The target is acetyl-CoA synthetase, or possibly a single domain of it. Its site combines strands, helices and loops, with both hydrophobic and charged side chains.

Target sequence: MTAIKKAYPDAKIEGVSVQQMARPGVEVIIGMSKDAQFGPVIMFGLGGILVEILKDVSFRIVPLEKRDAREMIKEIKGYPVLEGYRGQEAVDIKNLEELILKVSAFVERHPEIDELDLNPVFAYSDGATAVDARVILGEE

The binder is an antibody Fv with a heavy and a light chain, starting as: VH: QVQLVQSGAEVKKPGASVKVSCKASGYTFTDRAIHWVRQAPGQGLEYMGWIYPKNGDTNYAQKFQGRVTMTRDTSISTVYMEVRRLRSDDTAVYYCATGRFGLDVWGQGTLVTVSS VL: DIVMTQSPSSLSASVGDRVTITCRASQNIGNSLHWYQHEPGKAPKLLIYAARFVKGGVTSRFSGSGSGTDFTLTISTLQPEDFATYYCLQLYDILYTFGGGTKVDIK

In silico complex, binder last:
Amino acid sequence: MTAIKKAYPDAKIEGVSVQQMARPGVEVIIGMSKDAQFGPVIMFGLGGILVEILKDVSFRIVPLEKRDAREMIKEIKGYPVLEGYRGQEAVDIKNLEELILKVSAFVERHPEIDELDLNPVFAYSDGATAVDARVILGEE
Amino acid sequence: QVQLVQSGAEVKKPGASVKVSCKASGYTFTDRAIHWVRQAPGQGLEYMGWIYPKNGDTNYAQKFQGRVTMTRDTSISTVYMEVRRLRSDDTAVYYCATGRFGLDVWGQGTLVTVSS
Amino acid sequence: DIVMTQSPSSLSASVGDRVTITCRASQNIGNSLHWYQHEPGKAPKLLIYAARFVKGGVTSRFSGSGSGTDFTLTISTLQPEDFATYYCLQLYDILYTFGGGTKVDIK
């Protein structure tokens, strides 16, 4: 019995949504969806309308190594925002790498998860907070 | 699960307007843009534009600029797409779409027939 | 606007055939390209996202490749349910553009 089924003992549920209030920070998105050929694939990008429309996101196949997490963060066109664009404090990139690696490990341990979204995640110079988390389970 | 449900088929005369609704469920309505796409008989898919429900921002493909207006009502998680000054070549199935990848969850489509 | 030129516009094929459809962008769009399957009377279905990733629940017979300006959708072993029209979509620009479509018919 997975942690999700332990909290929600019904055999087939579509998903779980968790929301928190958080202080302002740089908005990012971390997600997972299954690829028919490669299995679980992690997605990373900035939030907001331009990312929602322009889809400035990067992808890596689970499981991720440290290099994968580092490279996928730097790969997005919006990466300068995380470095402290226009006098803003730089985001703790290492913390974001760790969060991505934790998501990779989590979805690897839970193959019943069909989709996962952490959107938004507010990233700060001293950490990160997921404000909304959604998990969608597969049919079986 | 994310779902988009559109209003029913419409029959209109040239010169009239049509307003198609698209009701969203299964996600936080304000978090994702909703896109509109149409397909006229015998034609390919044609992208019309988008609305971002959080703030109501819109952007329309050049062909539709000045004739199309998209609006939203966040209280009922619904967007509307209006085409004014209808012509016979506006006969098409109109789709709304949204999702993680932009256009991965689609409404069922709304047939709009413009005939004299 | 970014123009997406899709070829062929139609093709005839038999069950079991390998089918290749191409899409060319008028400028470099990186990997910001999706592939859709569309059957009359149904909503379009996302098959491939970001040029090469297969959407969950889509059969592994479908694959995508390419980046920049040249992209390919491949159906490795055509099945009866694969007779449909296929579209590429660029998502690089603030306004998206579909290719003209490729109708795959029974030979």

Every structure and outcome here is computed, and none rests on a binding measurement. Numbering runs sequentially along each chain, without an antibody scheme. Binder residues are marked heavy or light, and all others belong to the target. Each step is compared with the template, the best design so far.

## Step 1

Problem: Are heavy Asp31Ser and light Val54Leu predicted to be good or bad for binding?

Solution: Neither, so the template stays. Heavy Ser31 removes a like-charge approach to Asp132 but only grazes Glu52 and Asn119. Light Leu54 still touches Ala36 and hydrogen-bonds to Asp35, but loses the backbone bond with Ala36. These changes may cancel, or both may be minor.

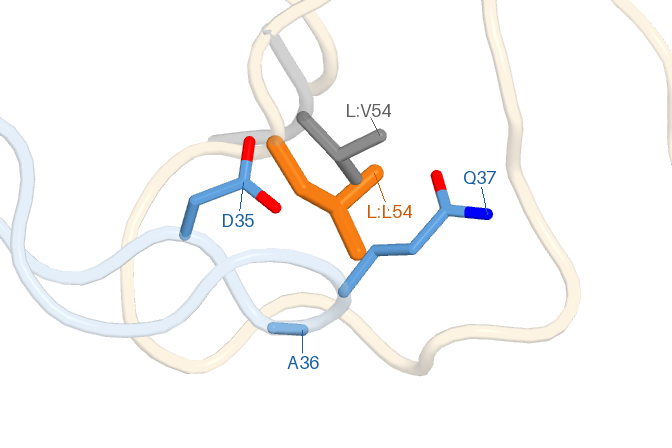
Light Val54Leu beside Asp35, Ala36 and Gln37, with the old side chain gray, the new one orange and target residues blue. Throughout, dashed lines are the polar contacts of just the one model drawn; some don't hold up in repeat predictions, and the text doesn't count them.

## Step 2

Problem: Should a variant with heavy Gly99Lys and light Phe53Gln be expected to bind better or worse?

Solution: Far worse, and it is dropped. No reliable pose emerges. In the template, light Phe53 lies against Asp35, Phe38, Val41, Phe59 and Ile61, a mostly hydrophobic patch that probably suits glutamine poorly. Heavy Lys99 may also crowd or repel nearby Lys55.

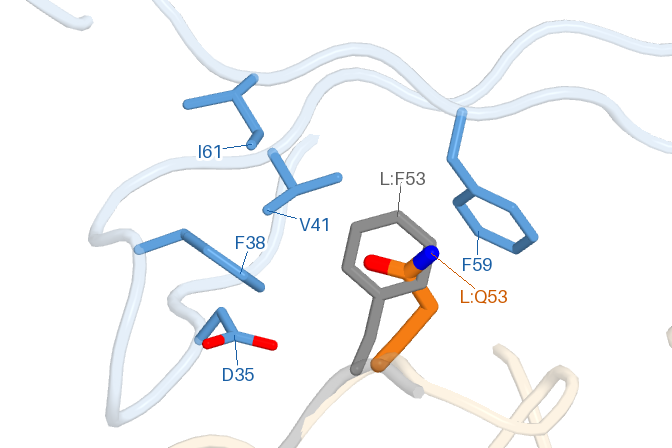
Light Phe53Gln, laid onto the earlier pose, with Phe38, Val41, Phe59 and Ile61.

## Step 3

Problem: Do heavy Arg100Gly and light Tyr49Gly sacrifice predicted binding strength?

Solution: Yes, a great deal, and the template stays. The variant cannot be placed with confidence. Heavy Arg100 forms salt bridges with Glu115 and Asp117, bonds to the backbone of Met32 and Leu116, and rests on Met43, while light Tyr49 covers Phe59. Glycine offers no side chain for either job.

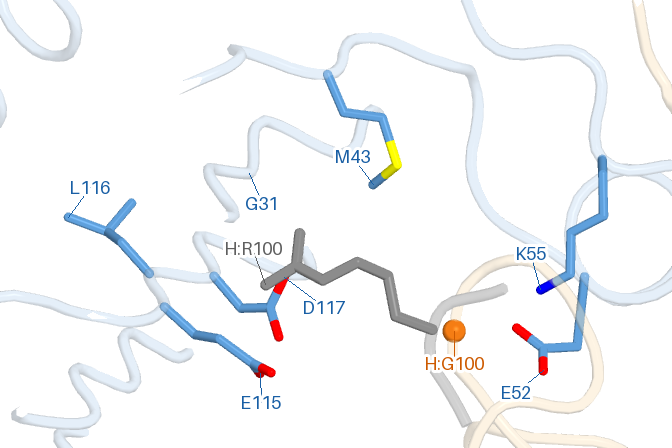
Heavy Arg100Gly, laid onto the earlier pose, with Met43, Glu115, Leu116 and Asp117.

## Step 4

Problem: If the template acquires light Asn31Asp and light Tyr96Phe, which way does predicted binding move?

Solution: Sharply downward, so neither is kept. The pose becomes uncertain. Light Asn31 has no stable contact to lose, whereas light Tyr96 hydrogen-bonds to the Ile53 backbone. The missing hydroxyl is the likelier cause, though the added charge could contribute.

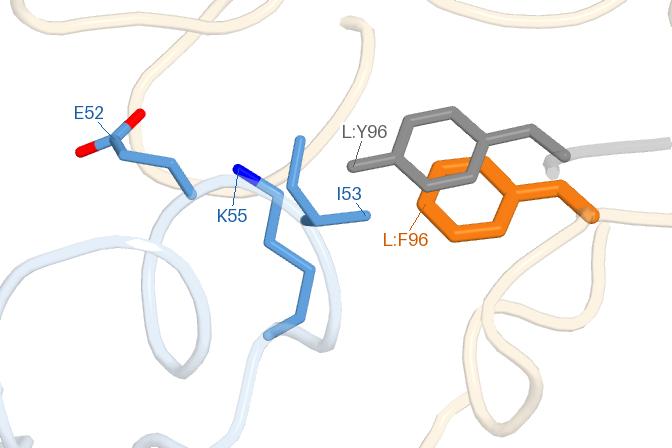
Light Tyr96Phe near Glu52, Ile53 and Lys55.

## Step 5

Problem: Where do heavy Arg100Tyr and heavy Gly102Ala put the design in predicted binding?

Solution: Behind the template, which stays. No dependable pose is found. Tyrosine cannot reproduce the arginine's salt bridges, and its ring may fit poorly. Heavy Gly102 only brushes Lys55, leaving the alanine's role unclear.

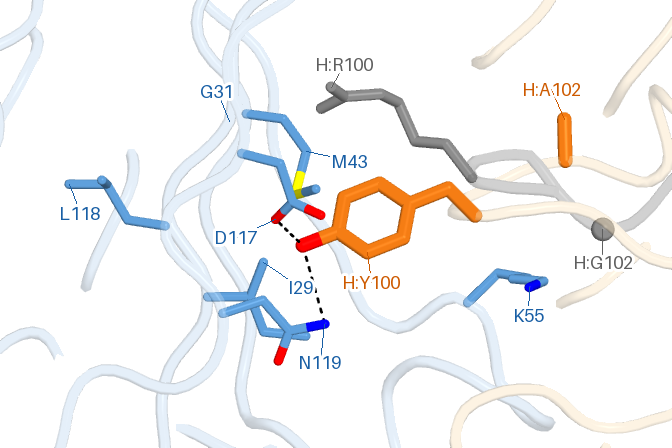
Heavy Arg100Tyr and heavy Gly102Ala with Met43, Lys55 and Asp117.

## Step 6

Problem: Is modelled complex formation favoured or disfavoured by heavy Gly26Val and light Gly56Ser?

Solution: Neither, and the template stays. Backbone hydrogen bonds from heavy Gly26 to Arg134 and from light Gly56 to Lys34 disappear, while heavy Arg100 gains contact with Ser33. Those two bonds appear dispensable.

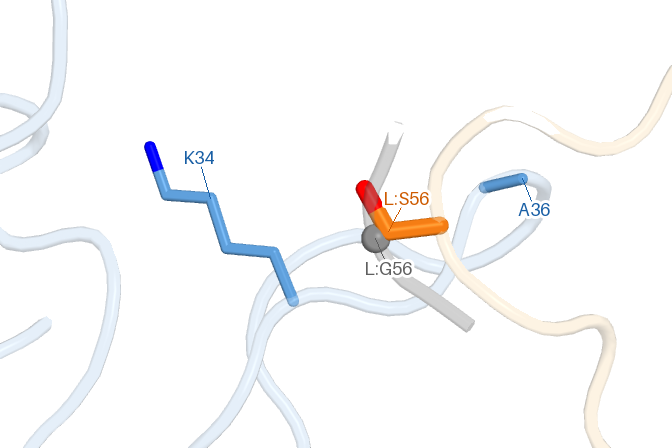
Light Gly56Ser beside Lys34 and Ala36.

## Step 7

Problem: Are heavy Gly99Asn and heavy Arg100Trp good or bad for predicted binding?

Solution: Bad, so both are discarded. The modelled placement is unreliable. Tryptophan puts a bulky, neutral ring where arginine meets two acids, and asparagine may restrict a loop that needs glycine's flexibility. Either could explain the decline.

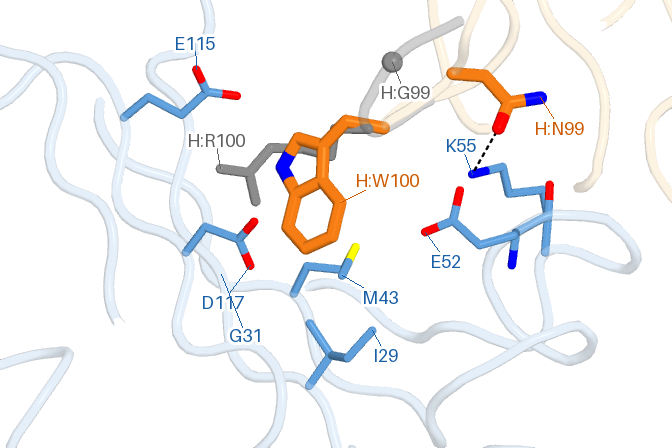
Heavy Arg100Trp and heavy Gly99Asn with Met43, Lys55, Glu115 and Asp117.

## Step 8

Problem: With heavy Arg100Leu and light Asp93Arg, is binding expected to be better or worse?

Solution: About the same, so the template stays. Heavy Leu100 gives up the salt bridges and hydrogen bonds but sits against Met43 and Asp117. Light residue 93 grazes Leu54 before and after, and light Phe53 loses Phe38. Charge at heavy 100 is therefore not essential in this pairing, and a nonaromatic side chain that fits may compensate.

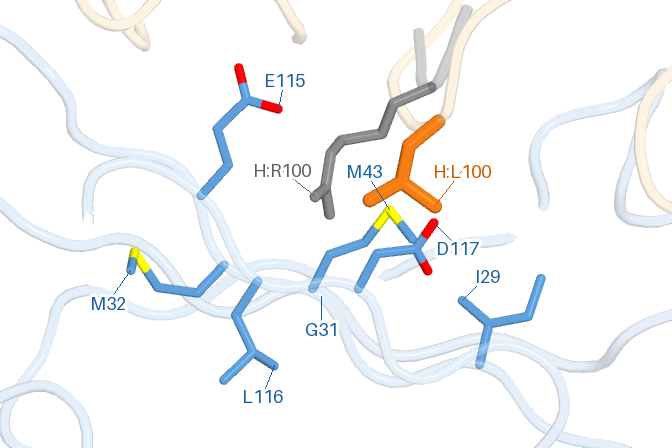
Heavy Arg100Leu with Met43, Glu115 and Asp117.

## Step 9

Problem: Do heavy Trp50Gly and heavy Phe101Tyr cost any predicted binding strength?

Solution: Yes, and neither is kept. There is no trustworthy pose. Glycine removes the ring that covers Ile49 and Ile53, while tyrosine adds a polar hydroxyl to the ring touching Phe59. Both plausibly weaken hydrophobic packing.

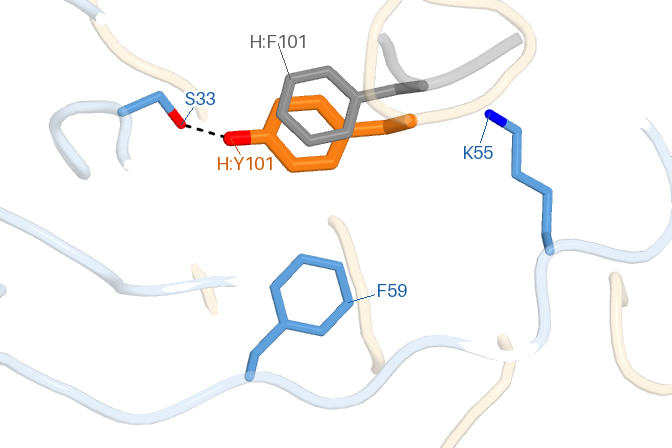
Heavy Phe101Tyr near Ser33, Lys55 and Phe59.

## Step 10

Problem: Suppose the template gains heavy His35Phe and light Ile94Leu. Which way does modelled binding go?

Solution: Upward, and this becomes the template. Both old residues only skim the helix around Ile53. Now heavy Phe35 lies against Lys55 and light Leu94 against Leu54. Heavy Tyr52 gains Ile53, heavy Arg100 gains Val51, and the backbone bond to Lys55 passes from heavy Arg100 to heavy Gly99. Heavy Trp50 loses Ile49, and light Tyr96 loses its packing on Ile53. A closer nonpolar fit probably explains the net gain.

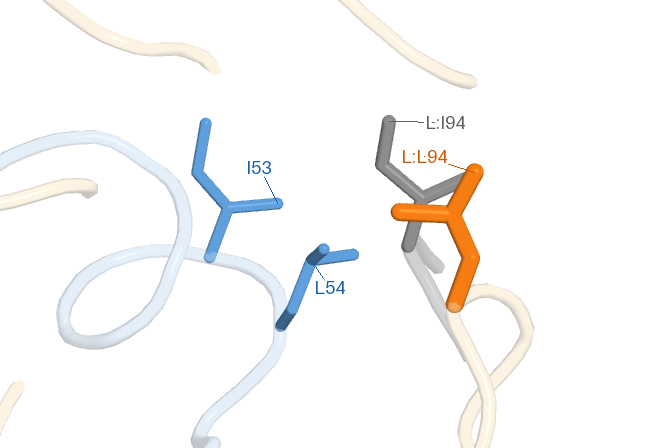
Light Ile94Leu beside Ile53 and Leu54.

## Step 11

Problem: Where does a variant with light Tyr49Leu and light Tyr96Phe stand in predicted binding?

Solution: Far behind, so it is dropped. Its pose is unresolved. Leucine replaces the ring on Phe59, and phenylalanine cannot bond to the Ile53 backbone. Each position has featured in an earlier large decline, but their shares cannot be separated.

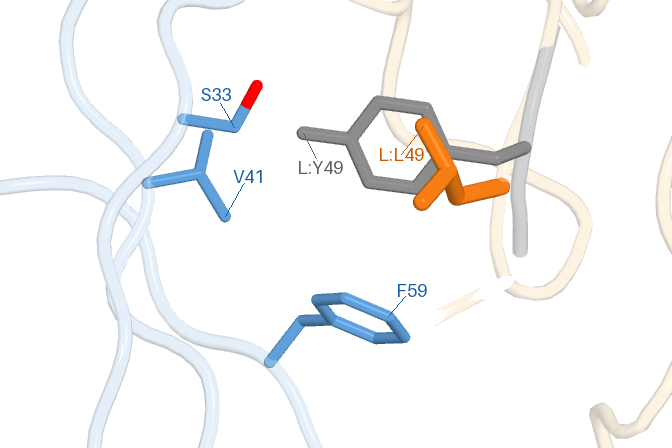
Light Tyr49Leu near Ser33, Val41 and Phe59.

## Step 12

Problem: Do heavy Phe101Trp and heavy Gly102Phe favour or disfavour the modelled complex?

Solution: They favour it, and both are carried forward. In the current template, heavy Phe101 touches Met32, Ser33, Met43 and Phe59. Tryptophan keeps the latter two and reaches Ile29, Phe44, Val51 and Val57. Heavy Phe102 adds packing on Met43 and Phe59 where glycine has no lasting contact. Heavy Arg100 trades Met43 for Ile29 and regains its bond to Lys55, while heavy Tyr52 leaves Glu52. Together, the rings seem to cover the hydrophobic strands more fully.

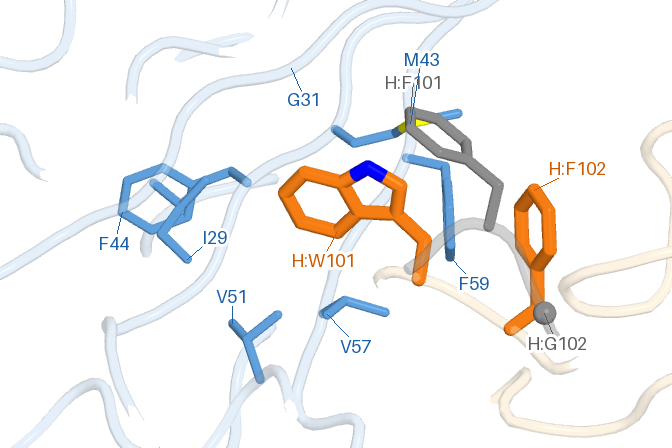
Heavy Phe101Trp and heavy Gly102Phe with Ile29, Met43, Phe44, Val51, Val57 and Phe59.

## Step 13

Problem: Is the pair heavy Asn55Asp and light Leu95Pro good or bad for expected binding?

Solution: Good, and the template takes both. Neither position holds a stable target contact before or after, so direct contacts do not explain this. Heavy Phe35 gains Ile53, and light Tyr96 adds a bond to the Leu54 backbone. Proline may steady the loop bearing that tyrosine.

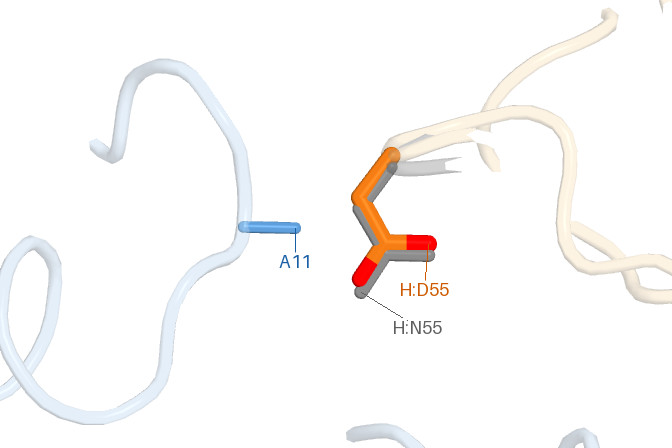
Heavy Asn55Asp with Ala11, the old binder laid onto the new pose.

## Step 14

Problem: Is binding predicted to be better or worse with heavy Arg32Thr and light Tyr49Thr?

Solution: Far worse, and the template stays. Heavy residue 32, salt-bridged to Asp117 in the starting design, now only brushes Glu52 as either arginine or threonine. Light Thr49 loses the tyrosine's contacts with Met43 and Phe59, and heavy Trp101 also loses Phe59, although light Phe53 gains Asp35. The lost ring is the likelier cause, consistent with the glycine and leucine variants.

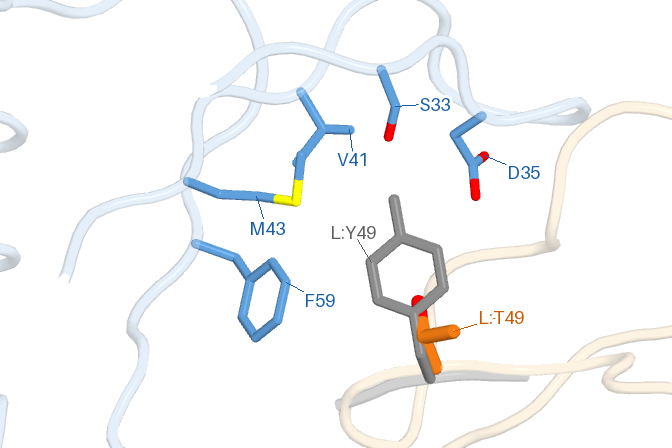
Light Tyr49Thr with Val41, Met43 and Phe59.

## Step 15

Problem: Is predicted binding strength sacrificed by heavy Arg100Lys and light Tyr96Lys?

Solution: Yes, so neither is kept. Heavy Lys100 retains Ile29 and the bond to Lys55, but loses Val51 and the arginine's current salt bridges with Glu52 and Asp117. Light Lys96 bonds to the Leu54 backbone but not that of Ile53. Heavy Trp101 loses Phe44 and heavy Phe102 loses Met43, while heavy Tyr52 regains Glu52. Positive charge alone apparently cannot preserve the fit.

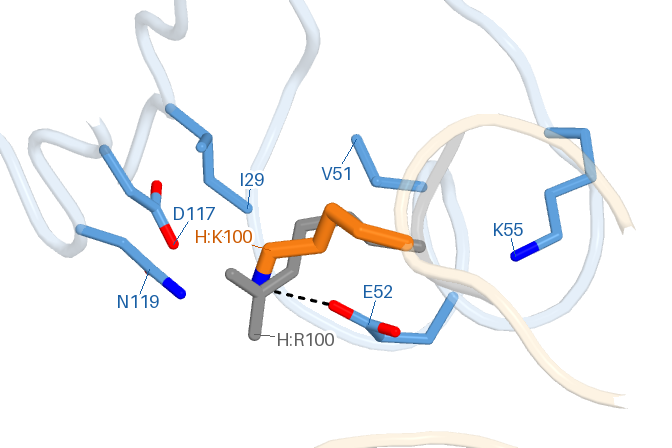
Heavy Arg100Lys with Ile29, Val51, Glu52, Lys55 and Asp117.

## What the target wants

The best design comes from step 13 and carries heavy His35Phe, Asn55Asp, Phe101Trp and Gly102Phe with light Ile94Leu and Leu95Pro. It is predicted to bind far better than the start, with a confidently modelled interface.

Final sequence: VH: QVQLVQSGAEVKKPGASVKVSCKASGYTFTDRAIFWVRQAPGQGLEYMGWIYPKDGDTNYAQKFQGRVTMTRDTSISTVYMEVRRLRSDDTAVYYCATGRWFLDVWGQGTLVTVSS VL: DIVMTQSPSSLSASVGDRVTITCRASQNIGNSLHWYQHEPGKAPKLLIYAARFVKGGVTSRFSGSGSGTDFTLTISTLQPEDFATYYCLQLYDLPYTFGGGTKVDIK

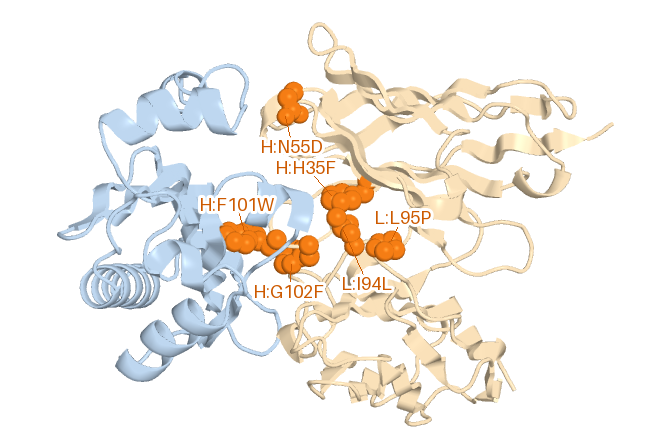
The final complex, with the target pale blue, the binder pale orange and side chains that differ from the start as orange spheres.

Substitutions come in pairs throughout, so individual preferences are inferences. The predictions favor aromatic cover around Met43 and Phe59, supplied by heavy Trp101 and Phe102 and light Tyr49, with light Phe53 extending it to Phe38, Val41 and Ile61. Around Ile53, Leu54 and Lys55, they favor nonpolar packing from heavy Phe35, Trp50 and Tyr52 and light Leu94, plus the light Tyr96 hydroxyl for backbone hydrogen bonds. Proline at light 95 and aspartate at heavy 55 may help indirectly.

At heavy 100, arginine is the supported choice, reaching Glu52 and Asp117, although leucine holds level in one pairing. The predictions argue against glycine, lysine or rings there, and against replacing heavy Gly99, shrinking heavy Trp50 or light Tyr49, making light Phe53 polar, or removing the hydroxyl of light Tyr96.